# Side-chain replacements in a nanobody against a CheW-like protein

The starting design is a nanobody (VHH) that sits on a patch made mostly of loops and strands on its target, a CheW-like domain-containing protein from a Poribacteria bacterium.

Target sequence: MSRRETFLCFSIDDNLLAIPIGSAVKVTRMMAFSPIDSDVEGVMGVVNLHGRTAYLLDISPKLGLPPRDPSPDKIVVFLEEDGVLVGVIADDLKGIFEAEAVDGMAPLSNLIEAFIPGDDMIALLNPKAITGMVKP

Starting nanobody: QVQLQESGGGLVQPGGSLRLSCAASGSVSNFVNTGWYRQAPGKQRELVAAIVIPRYTYYADSVKGRFTISRDNAKNTVYLQMNSLKPEDTAVYYCTARAKGESGSYWGQGTQVTVSS

Computed backbone of the complex, before any changes:
Amino acid sequence: MSRRETFLCFSIDDNLLAIPIGSAVKVTRMMAFSPIDSDVEGVMGVVNLHGRTAYLLDISPKLGLPPRDPSPDKIVVFLEEDGVLVGVIADDLKGIFEAEAVDGMAPLSNLIEAFIPGDDMIALLNPKAITGMVKP
Amino acid sequence: QVQLQESGGGLVQPGGSLRLSCAASGSVSNFVNTGWYRQAPGKQRELVAAIVIPRYTYYADSVKGRFTISRDNAKNTVYLQMNSLKPEDTAVYYCTARAKGESGSYWGQGTQVTVSS
């Protein structure tokens, strides 16, 4: 099943990823963060985004990709679901586009909901699965 | 420059199997994602199978359970194992891949698969 939507596209380790624009809050350059101790793989710490606290996440290992180094050349893609704000470390911003997604082949427990076929194949991330990383 | 070359197509009886290969040549070290499309005469090209990232594999509903995509990174080669072939699988099969560090995808010239009694 497919539907027309607007997406924000970015890359991690040359893999193209997208989230629905309705979940996107802001994209920034990498910023200073406060490290926290967490049992959850990929939770690095917290950042302050204009007075709002957001968890800073590296989702790369859960995608089978090398961990992201939080260096100044990285970006942070902020997204929100169910009142939970998180920032995802990524390599590059690719832009906003409209497309139809092919409904998901992966279980909801994976971070990938579906994919967007074309000249470049783009994995559609599940924002609820991402924010769920920081829920008990 | 990357060049993709498909092989393994041919004529096969219904119920038979074929294994398609897509070999990359040139300076590419690894594929980032890869896929197989097919196009029958008078029909639109359709995505059959894809590997987008290491943990996500897509299959079209018409081929689930019969086709398997895989890759051998050491050989820069992508495979499509096609089992239980049906006449409606008759098409030209194209491989495509995005190489690490490249801005776009590459396409092969295609290989014909014909399923006929």

Every structure and outcome described here is a computed prediction, not a measurement. Numbering is sequential along each chain, without an antibody scheme, and residues belong to the nanobody unless marked as the target's.

CDR2 covers a largely hydrophobic surface that includes target Leu63, Leu65, Ile112 and Phe115. CDR3 faces acidic loops, where Arg98 pairs with target Asp120 and Lys100 with target Asp13. CDR1 rests against target Asp14, Asn15 and Met121, while framework Tyr37 and Leu47 reach target Gly118 and Phe115. Each candidate is built on the running best, initially this design.

## P54E

What happens when glutamate takes the place of Pro54 in CDR2?

The candidate scores far above the starting design and becomes the running best. Proline lies against target Leu65, whereas glutamate finds no lasting partner. Elsewhere, Tyr56 gains a hydrogen bond to the backbone of target Leu63, Ile53 leaves that leucine, and Leu47 reaches target Pro117. The benefit may be indirect, with the loop settling differently once proline no longer constrains it.

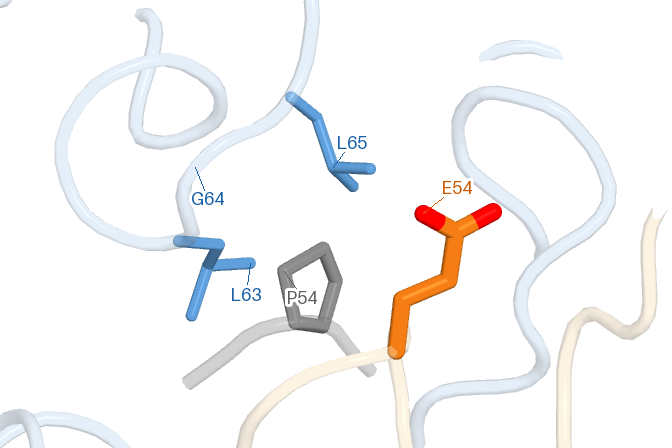
P54E beside target Leu63, Gly64 and Leu65, with the old side chain gray, the new one orange and target residues blue. Dashes in these pictures mark polar contacts in a single prediction; the text follows the consensus of the predictions, so the two can differ.

## S105Y

How does a tyrosine fare in place of Ser105 in CDR3?

It scores far below the running best. Serine hydrogen-bonds with target Asp119 and Asp120. Tyrosine lies across both and bonds to the backbone of target Met121, but Arg98 loses its salt bridge to target Asp120 and its contact with target Leu16. The ring seems to win its contacts at a neighbour's expense.

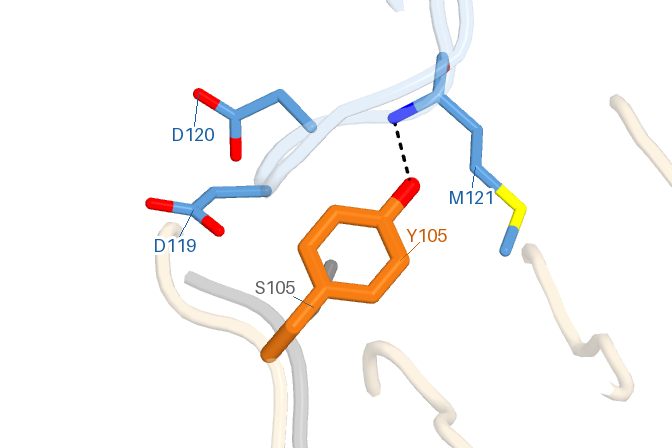
S105Y with target Asp119, Asp120 and Met121.

## R55I and Y56K

What comes of placing isoleucine at 55 and lysine at 56 in CDR2?

The pair scores far below the running best. Arg55 normally touches target Gly64, and Tyr56 nestles among target Leu63, Leu108, Ser109 and Ile112. The candidate cannot be placed reliably on the target. A charge probably suits that greasy pocket poorly, though either replacement could be responsible.

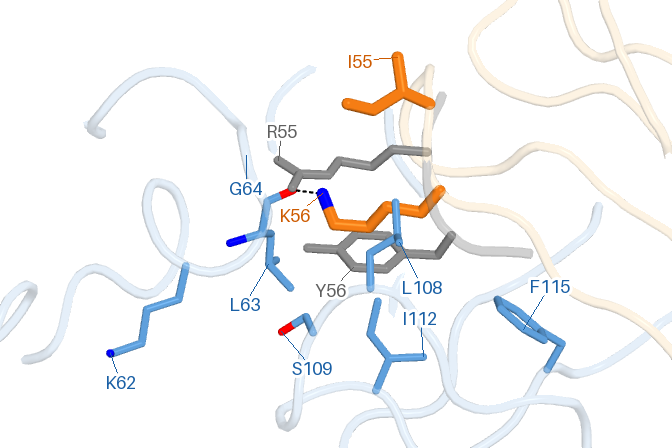
R55I and Y56K near target Leu63, Gly64, Leu108 and Ile112.

## Y58N

How does the design respond to asparagine at Tyr58 in CDR2?

Y58N scores below the running best. Tyrosine reaches target Val102 and Gly104, while the shorter asparagine sits against target Leu108 and Phe115. A polar amide is likely a poorer match than a ring for such nonpolar neighbours.

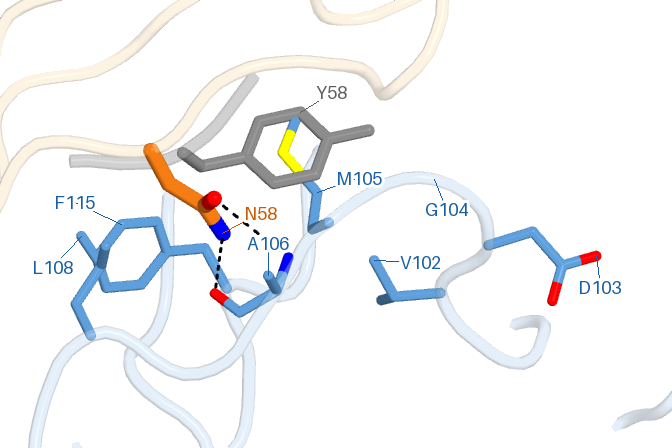
Y58N among target Val102, Gly104, Leu108 and Phe115.

## R98N

What if Arg98 in CDR3 becomes asparagine?

The result scores far below the running best. Arginine lies along target Leu16 and forms a salt bridge with target Asp120, and with asparagine no dependable complex emerges. A short, neutral side chain presumably lacks the reach and charge that suit this acidic region.

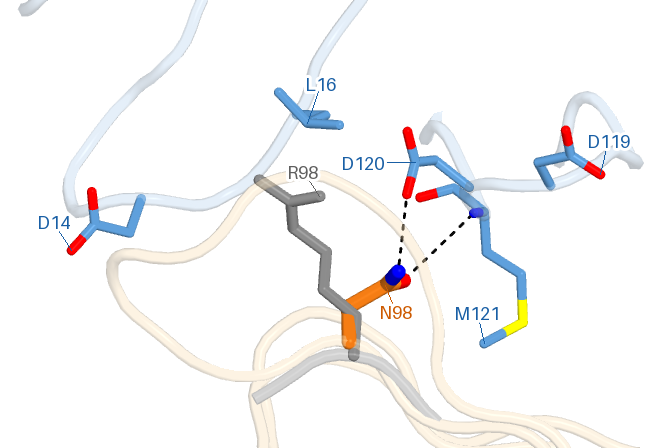
R98N with target Leu16, Asp119 and Asp120.

## A50L and G101L

Where do leucines at both Ala50 in CDR2 and Gly101 in CDR3 leave the design?

Together they score far below the running best. Ala50 only grazes target Met121, and the Gly101 backbone hydrogen-bonds to target Asp14. The candidate's position on the target is uncertain. Leucine might crowd the first site or restrict the backbone at the second, and this pairing cannot separate the two.

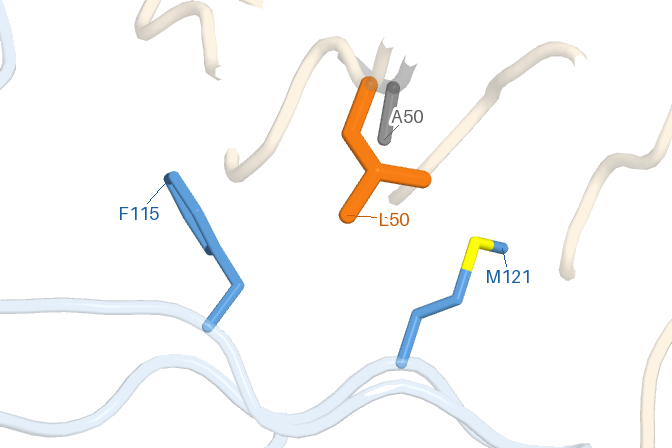
A50L beside target Phe115 and Met121.

## N33Y

What does exchanging Asn33 in CDR1 for tyrosine do?

This candidate scores far below the running best. Asparagine touches target Met121 and hydrogen-bonds to its backbone. Tyrosine leans on target Asp120 and Met121 without that bond, and Ser105 loses its hydrogen bonds to target Asp120. Added packing by Leu47, Tyr58 and Arg98 apparently does not repay the disturbed polar network.

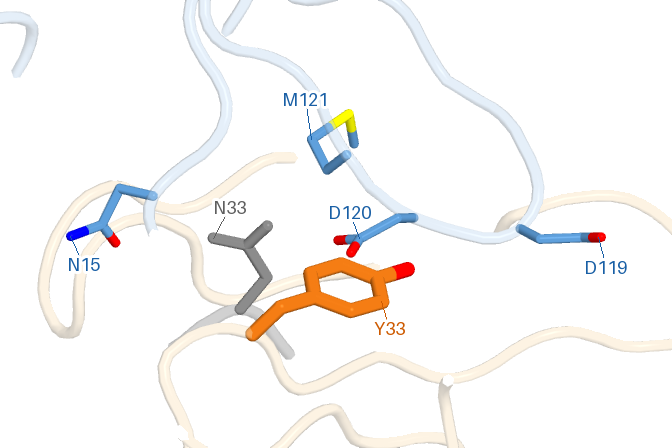
N33Y near target Asn15, Asp120 and Met121.

## V32H and S103K

How do histidine at 32 in CDR1 and lysine at 103 in CDR3 fare together?

They score below the running best. Valine touches target Asn15; histidine keeps that contact, adds a hydrogen bond to it and reaches target Asp14. Position 103 has no stable partner as either serine or lysine. These contacts do not explain the decline.

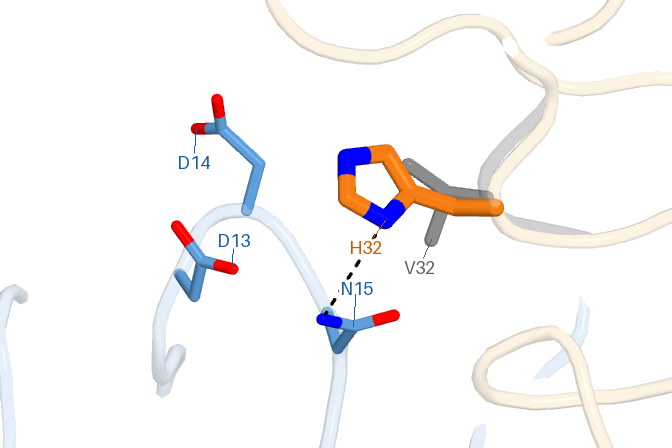
V32H with target Asp13, Asp14 and Asn15.

## V52F and Y59M

What follows when CDR2 takes phenylalanine at 52 and methionine at 59?

The candidate scores about level with the running best, and neither replacement is kept. Valine meets target Phe115, while phenylalanine also reaches target Leu17, Met121 and Ala123. Position 59 makes no lasting contact either way. Ile53 regains target Leu63, but Asn33 loses its bond to the target Met121 backbone, so gains and losses may cancel.

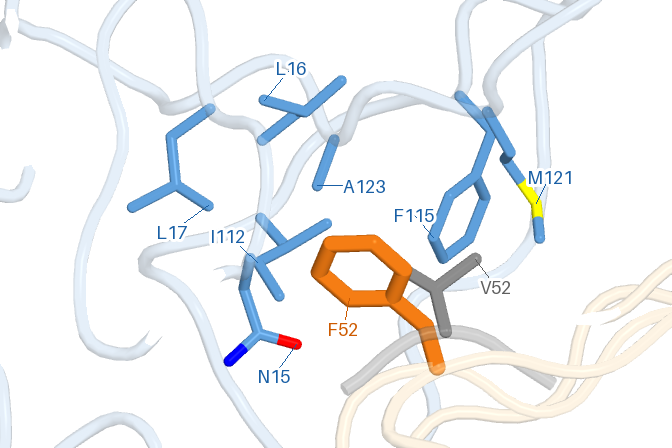
V52F among target Leu17, Phe115, Met121 and Ala123.

## R55N and Y56W

What about asparagine at 55 with tryptophan at 56?

This CDR2 pair scores far below the running best. No trustworthy arrangement replaces the one in which Arg55 meets target Gly64 and Tyr56 fills the pocket by target Leu63 and Ile112. Tryptophan may be too large there, but the loss of arginine could matter as much.

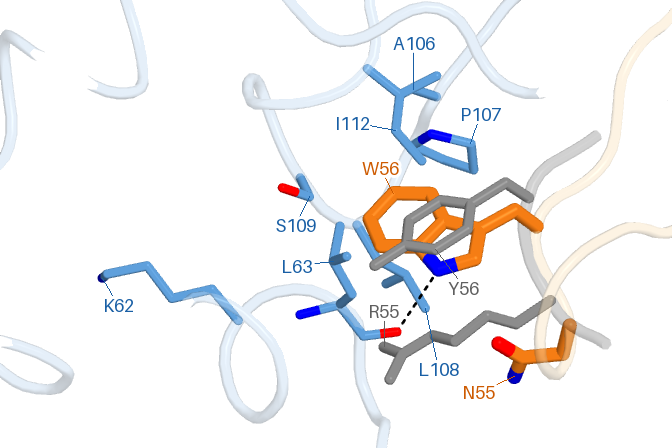
R55N and Y56W near target Lys62, Leu63, Leu108 and Ile112.

## I53V

Does shortening Ile53 in CDR2 to valine make a difference?

I53V scores above the running best and is carried forward with P54E. Valine retains isoleucine's contacts with target Asn15 and Leu65. Next door, Glu54 gains a hydrogen bond to target Asn15, while Ser105 loses its backbone bond to target Asp120. The smaller side chain may let the glutamate approach its new partner.

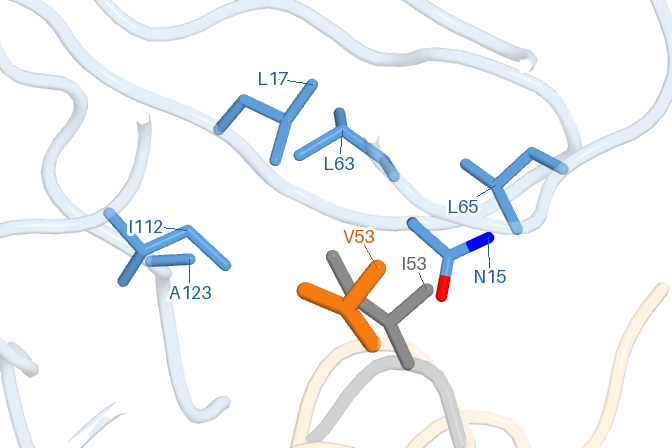
I53V with target Asn15, Leu63, Leu65 and Ile112.

## A50L

How does leucine at position 50 in CDR2 fare on its own?

Alone, it scores far below the running best. Alanine now rests on target Met121, and leucine adds target Phe115. Other contacts form nearby, but Val52 loses target Met121, Tyr58 loses target Gly104, and Arg98 loses its salt bridge. Extra bulk here probably shifts how the whole nanobody sits.

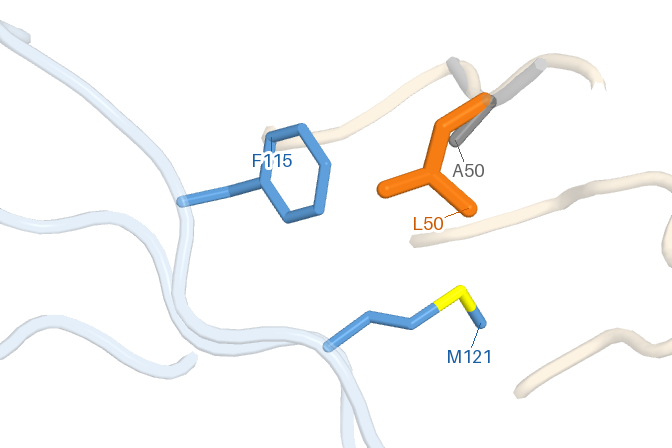
A50L against target Phe115 and Met121.

## Y56F and Y58H

What happens when Tyr56 and Tyr58 in CDR2 become phenylalanine and histidine?

The pair scores above the running best, and both replacements are kept. Phe56 gives up the hydrogen bond to target Leu63 and the contact with target Phe115, but fits against target Leu63, Leu108, Ser109 and Ile112. His58 stays on target Phe115 and trades target Val102 through Gly104 for target Met105.

Nearby, Val52 shifts to target Leu108, Val53 shifts to target Ile112, and Asn33 moves its hydrogen bond to the target Asp120 backbone. Slightly smaller rings may seat the loop better, although neither replacement can be credited alone.

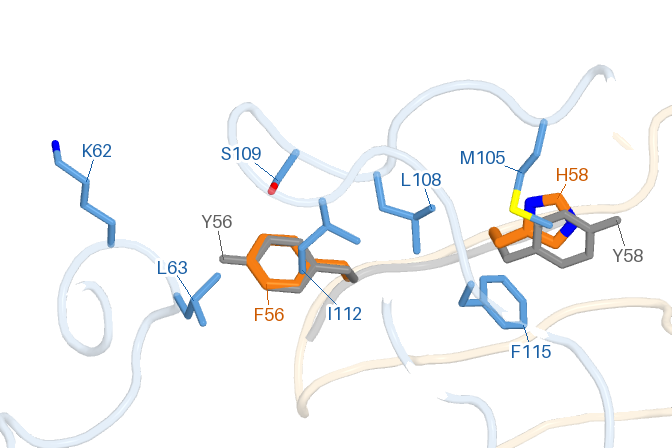
Y56F and Y58H among target Leu63, Met105, Leu108, Ile112 and Phe115.

## V52N

What is the effect of asparagine in place of Val52 in CDR2?

The design scores far below the running best. Valine sits against target Leu108 and Phe115, and the asparagine version has no reliable placement. Since the two side chains are similar in size, the likely cost is burying a polar amide on a hydrophobic surface.

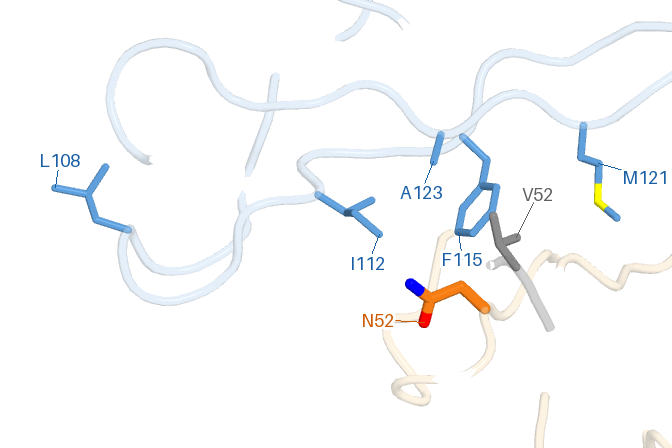
V52N near target Leu108, Ile112 and Phe115.

## F56L and S105Y

How does leucine at 56 in CDR2 combine with tyrosine at 105 in CDR3?

The combination scores far below the running best. Beforehand, Phe56 fills its pocket and Ser105 bonds to the target Asp119 backbone; afterwards, the complex is too uncertain to read. S105Y is harmful alone in an earlier design, so it may account for the drop, leaving leucine's role unknown.

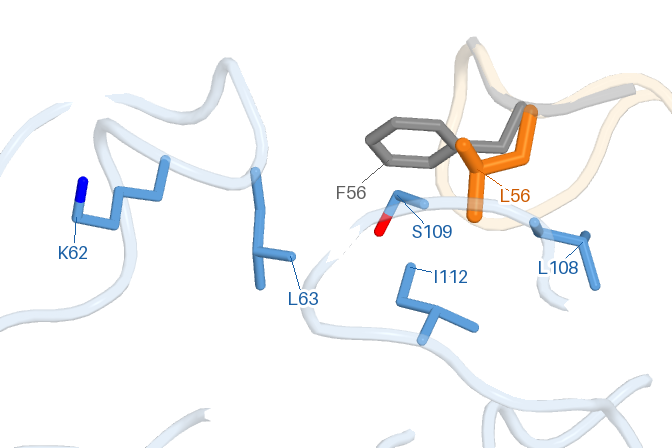
F56L laid onto the earlier design's pose, with target Leu63, Leu108, Ser109 and Ile112.

## G35N

What if Gly35 in CDR1 acquires an asparagine side chain?

G35N scores far below the running best. Both residues merely brush target Met121. Around them, Asn33 rearranges its hydrogen bonds, Leu47 moves from target Phe115 to target Met121, and Val52 loses target Leu108. The harm may come from displacing neighbours within the nanobody.

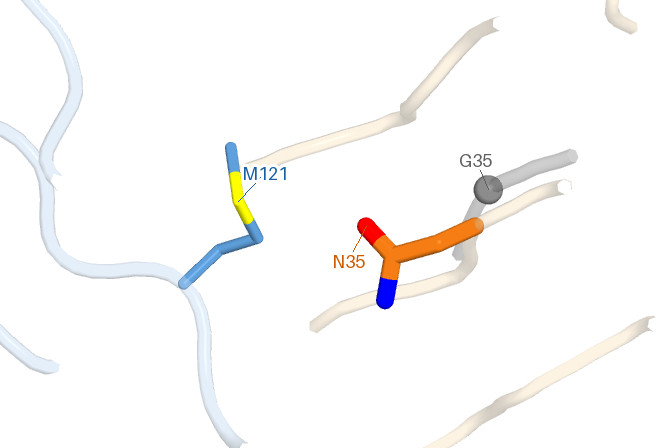
G35N beside target Met121.

## V52W and R98L

Where does a candidate with tryptophan at 52 in CDR2 and leucine at 98 in CDR3 stand?

It scores far below the running best. Val52 contacts target Leu108 and Phe115 and Arg98 contacts target Leu16, but their replacements yield no credible complex. Losing arginine may be enough, as R98N suggests, and tryptophan could also overfill its site.

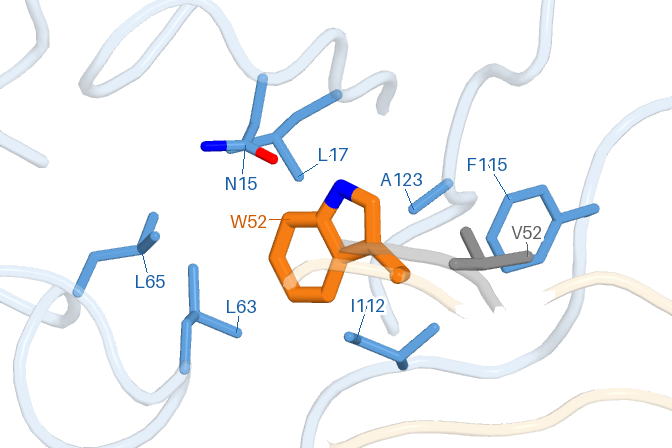
V52W among target Leu17, Ile112, Phe115 and Ala123.

## F56M and K100H

What results from methionine at 56 in CDR2 and histidine at 100 in CDR3?

This pair scores far below the running best. It removes both the ring beside target Leu108 and Ile112 and the lysine that forms a salt bridge with target Asp13, and the new contacts cannot be established. Methionine is flexible and histidine mostly uncharged, so either could plausibly contribute.

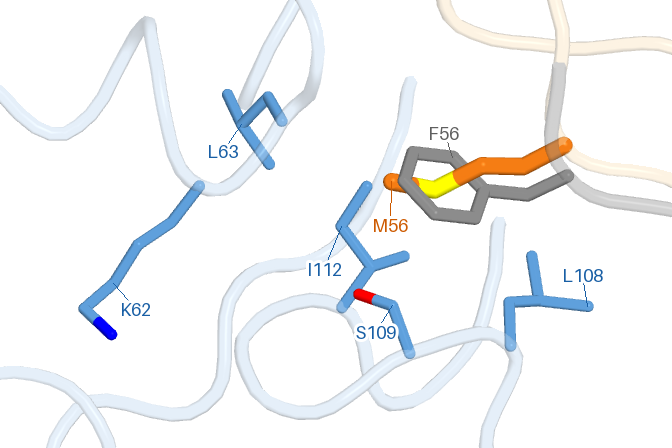
F56M with target Leu63, Leu108, Ser109 and Ile112.

## The overall best design

The best design carries I53V, P54E, Y56F and Y58H, all in CDR2. It scores far above the start, and its interface is predicted with confidence.

Final sequence: QVQLQESGGGLVQPGGSLRLSCAASGSVSNFVNTGWYRQAPGKQRELVAAIVVERFTHYADSVKGRFTISRDNAKNTVYLQMNSLKPEDTAVYYCTARAKGESGSYWGQGTQVTVSS

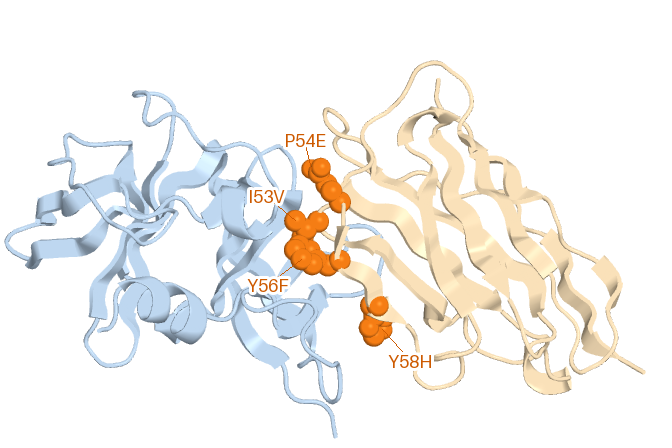
The whole final complex, with the target pale blue, the nanobody pale orange and side chains that differ from the start as orange spheres.

## What does this target want from a binder?

On the hydrophobic surface around target Leu63, Leu108, Ile112 and Phe115, the predictions favor valines at 52 and 53 and modest rings at 56 and 58, with phenylalanine and histidine the best pair tried. Framework Leu47 adds to this packing. Glutamate is preferred to proline at 54, where it ends up bonded to target Asn15 despite the like charge of nearby target Asp13. Arg55 bonds to the target Gly64 backbone, though its own worth is never isolated.

Along the acidic loops, the predictions favor keeping long, positive side chains: Arg98 against target Leu16, and Lys100, changed only in a pair, with target Asp13. Small polar Asn33 and Ser105 bond to the backbone of target Asp120 and Asp119, supported by framework Tyr37 and Trp107 on the same loop, while the Gly101 backbone meets target Asp14.

Near target Met121, the predictions favor leaving Gly35 and Ala50 small. They disfavor tyrosine at 33 or 105 and asparagine at 52, 58 or 98. A larger side chain can touch more of the target and still score below a smaller one, so each replacement is best judged together with what its neighbours gain or lose.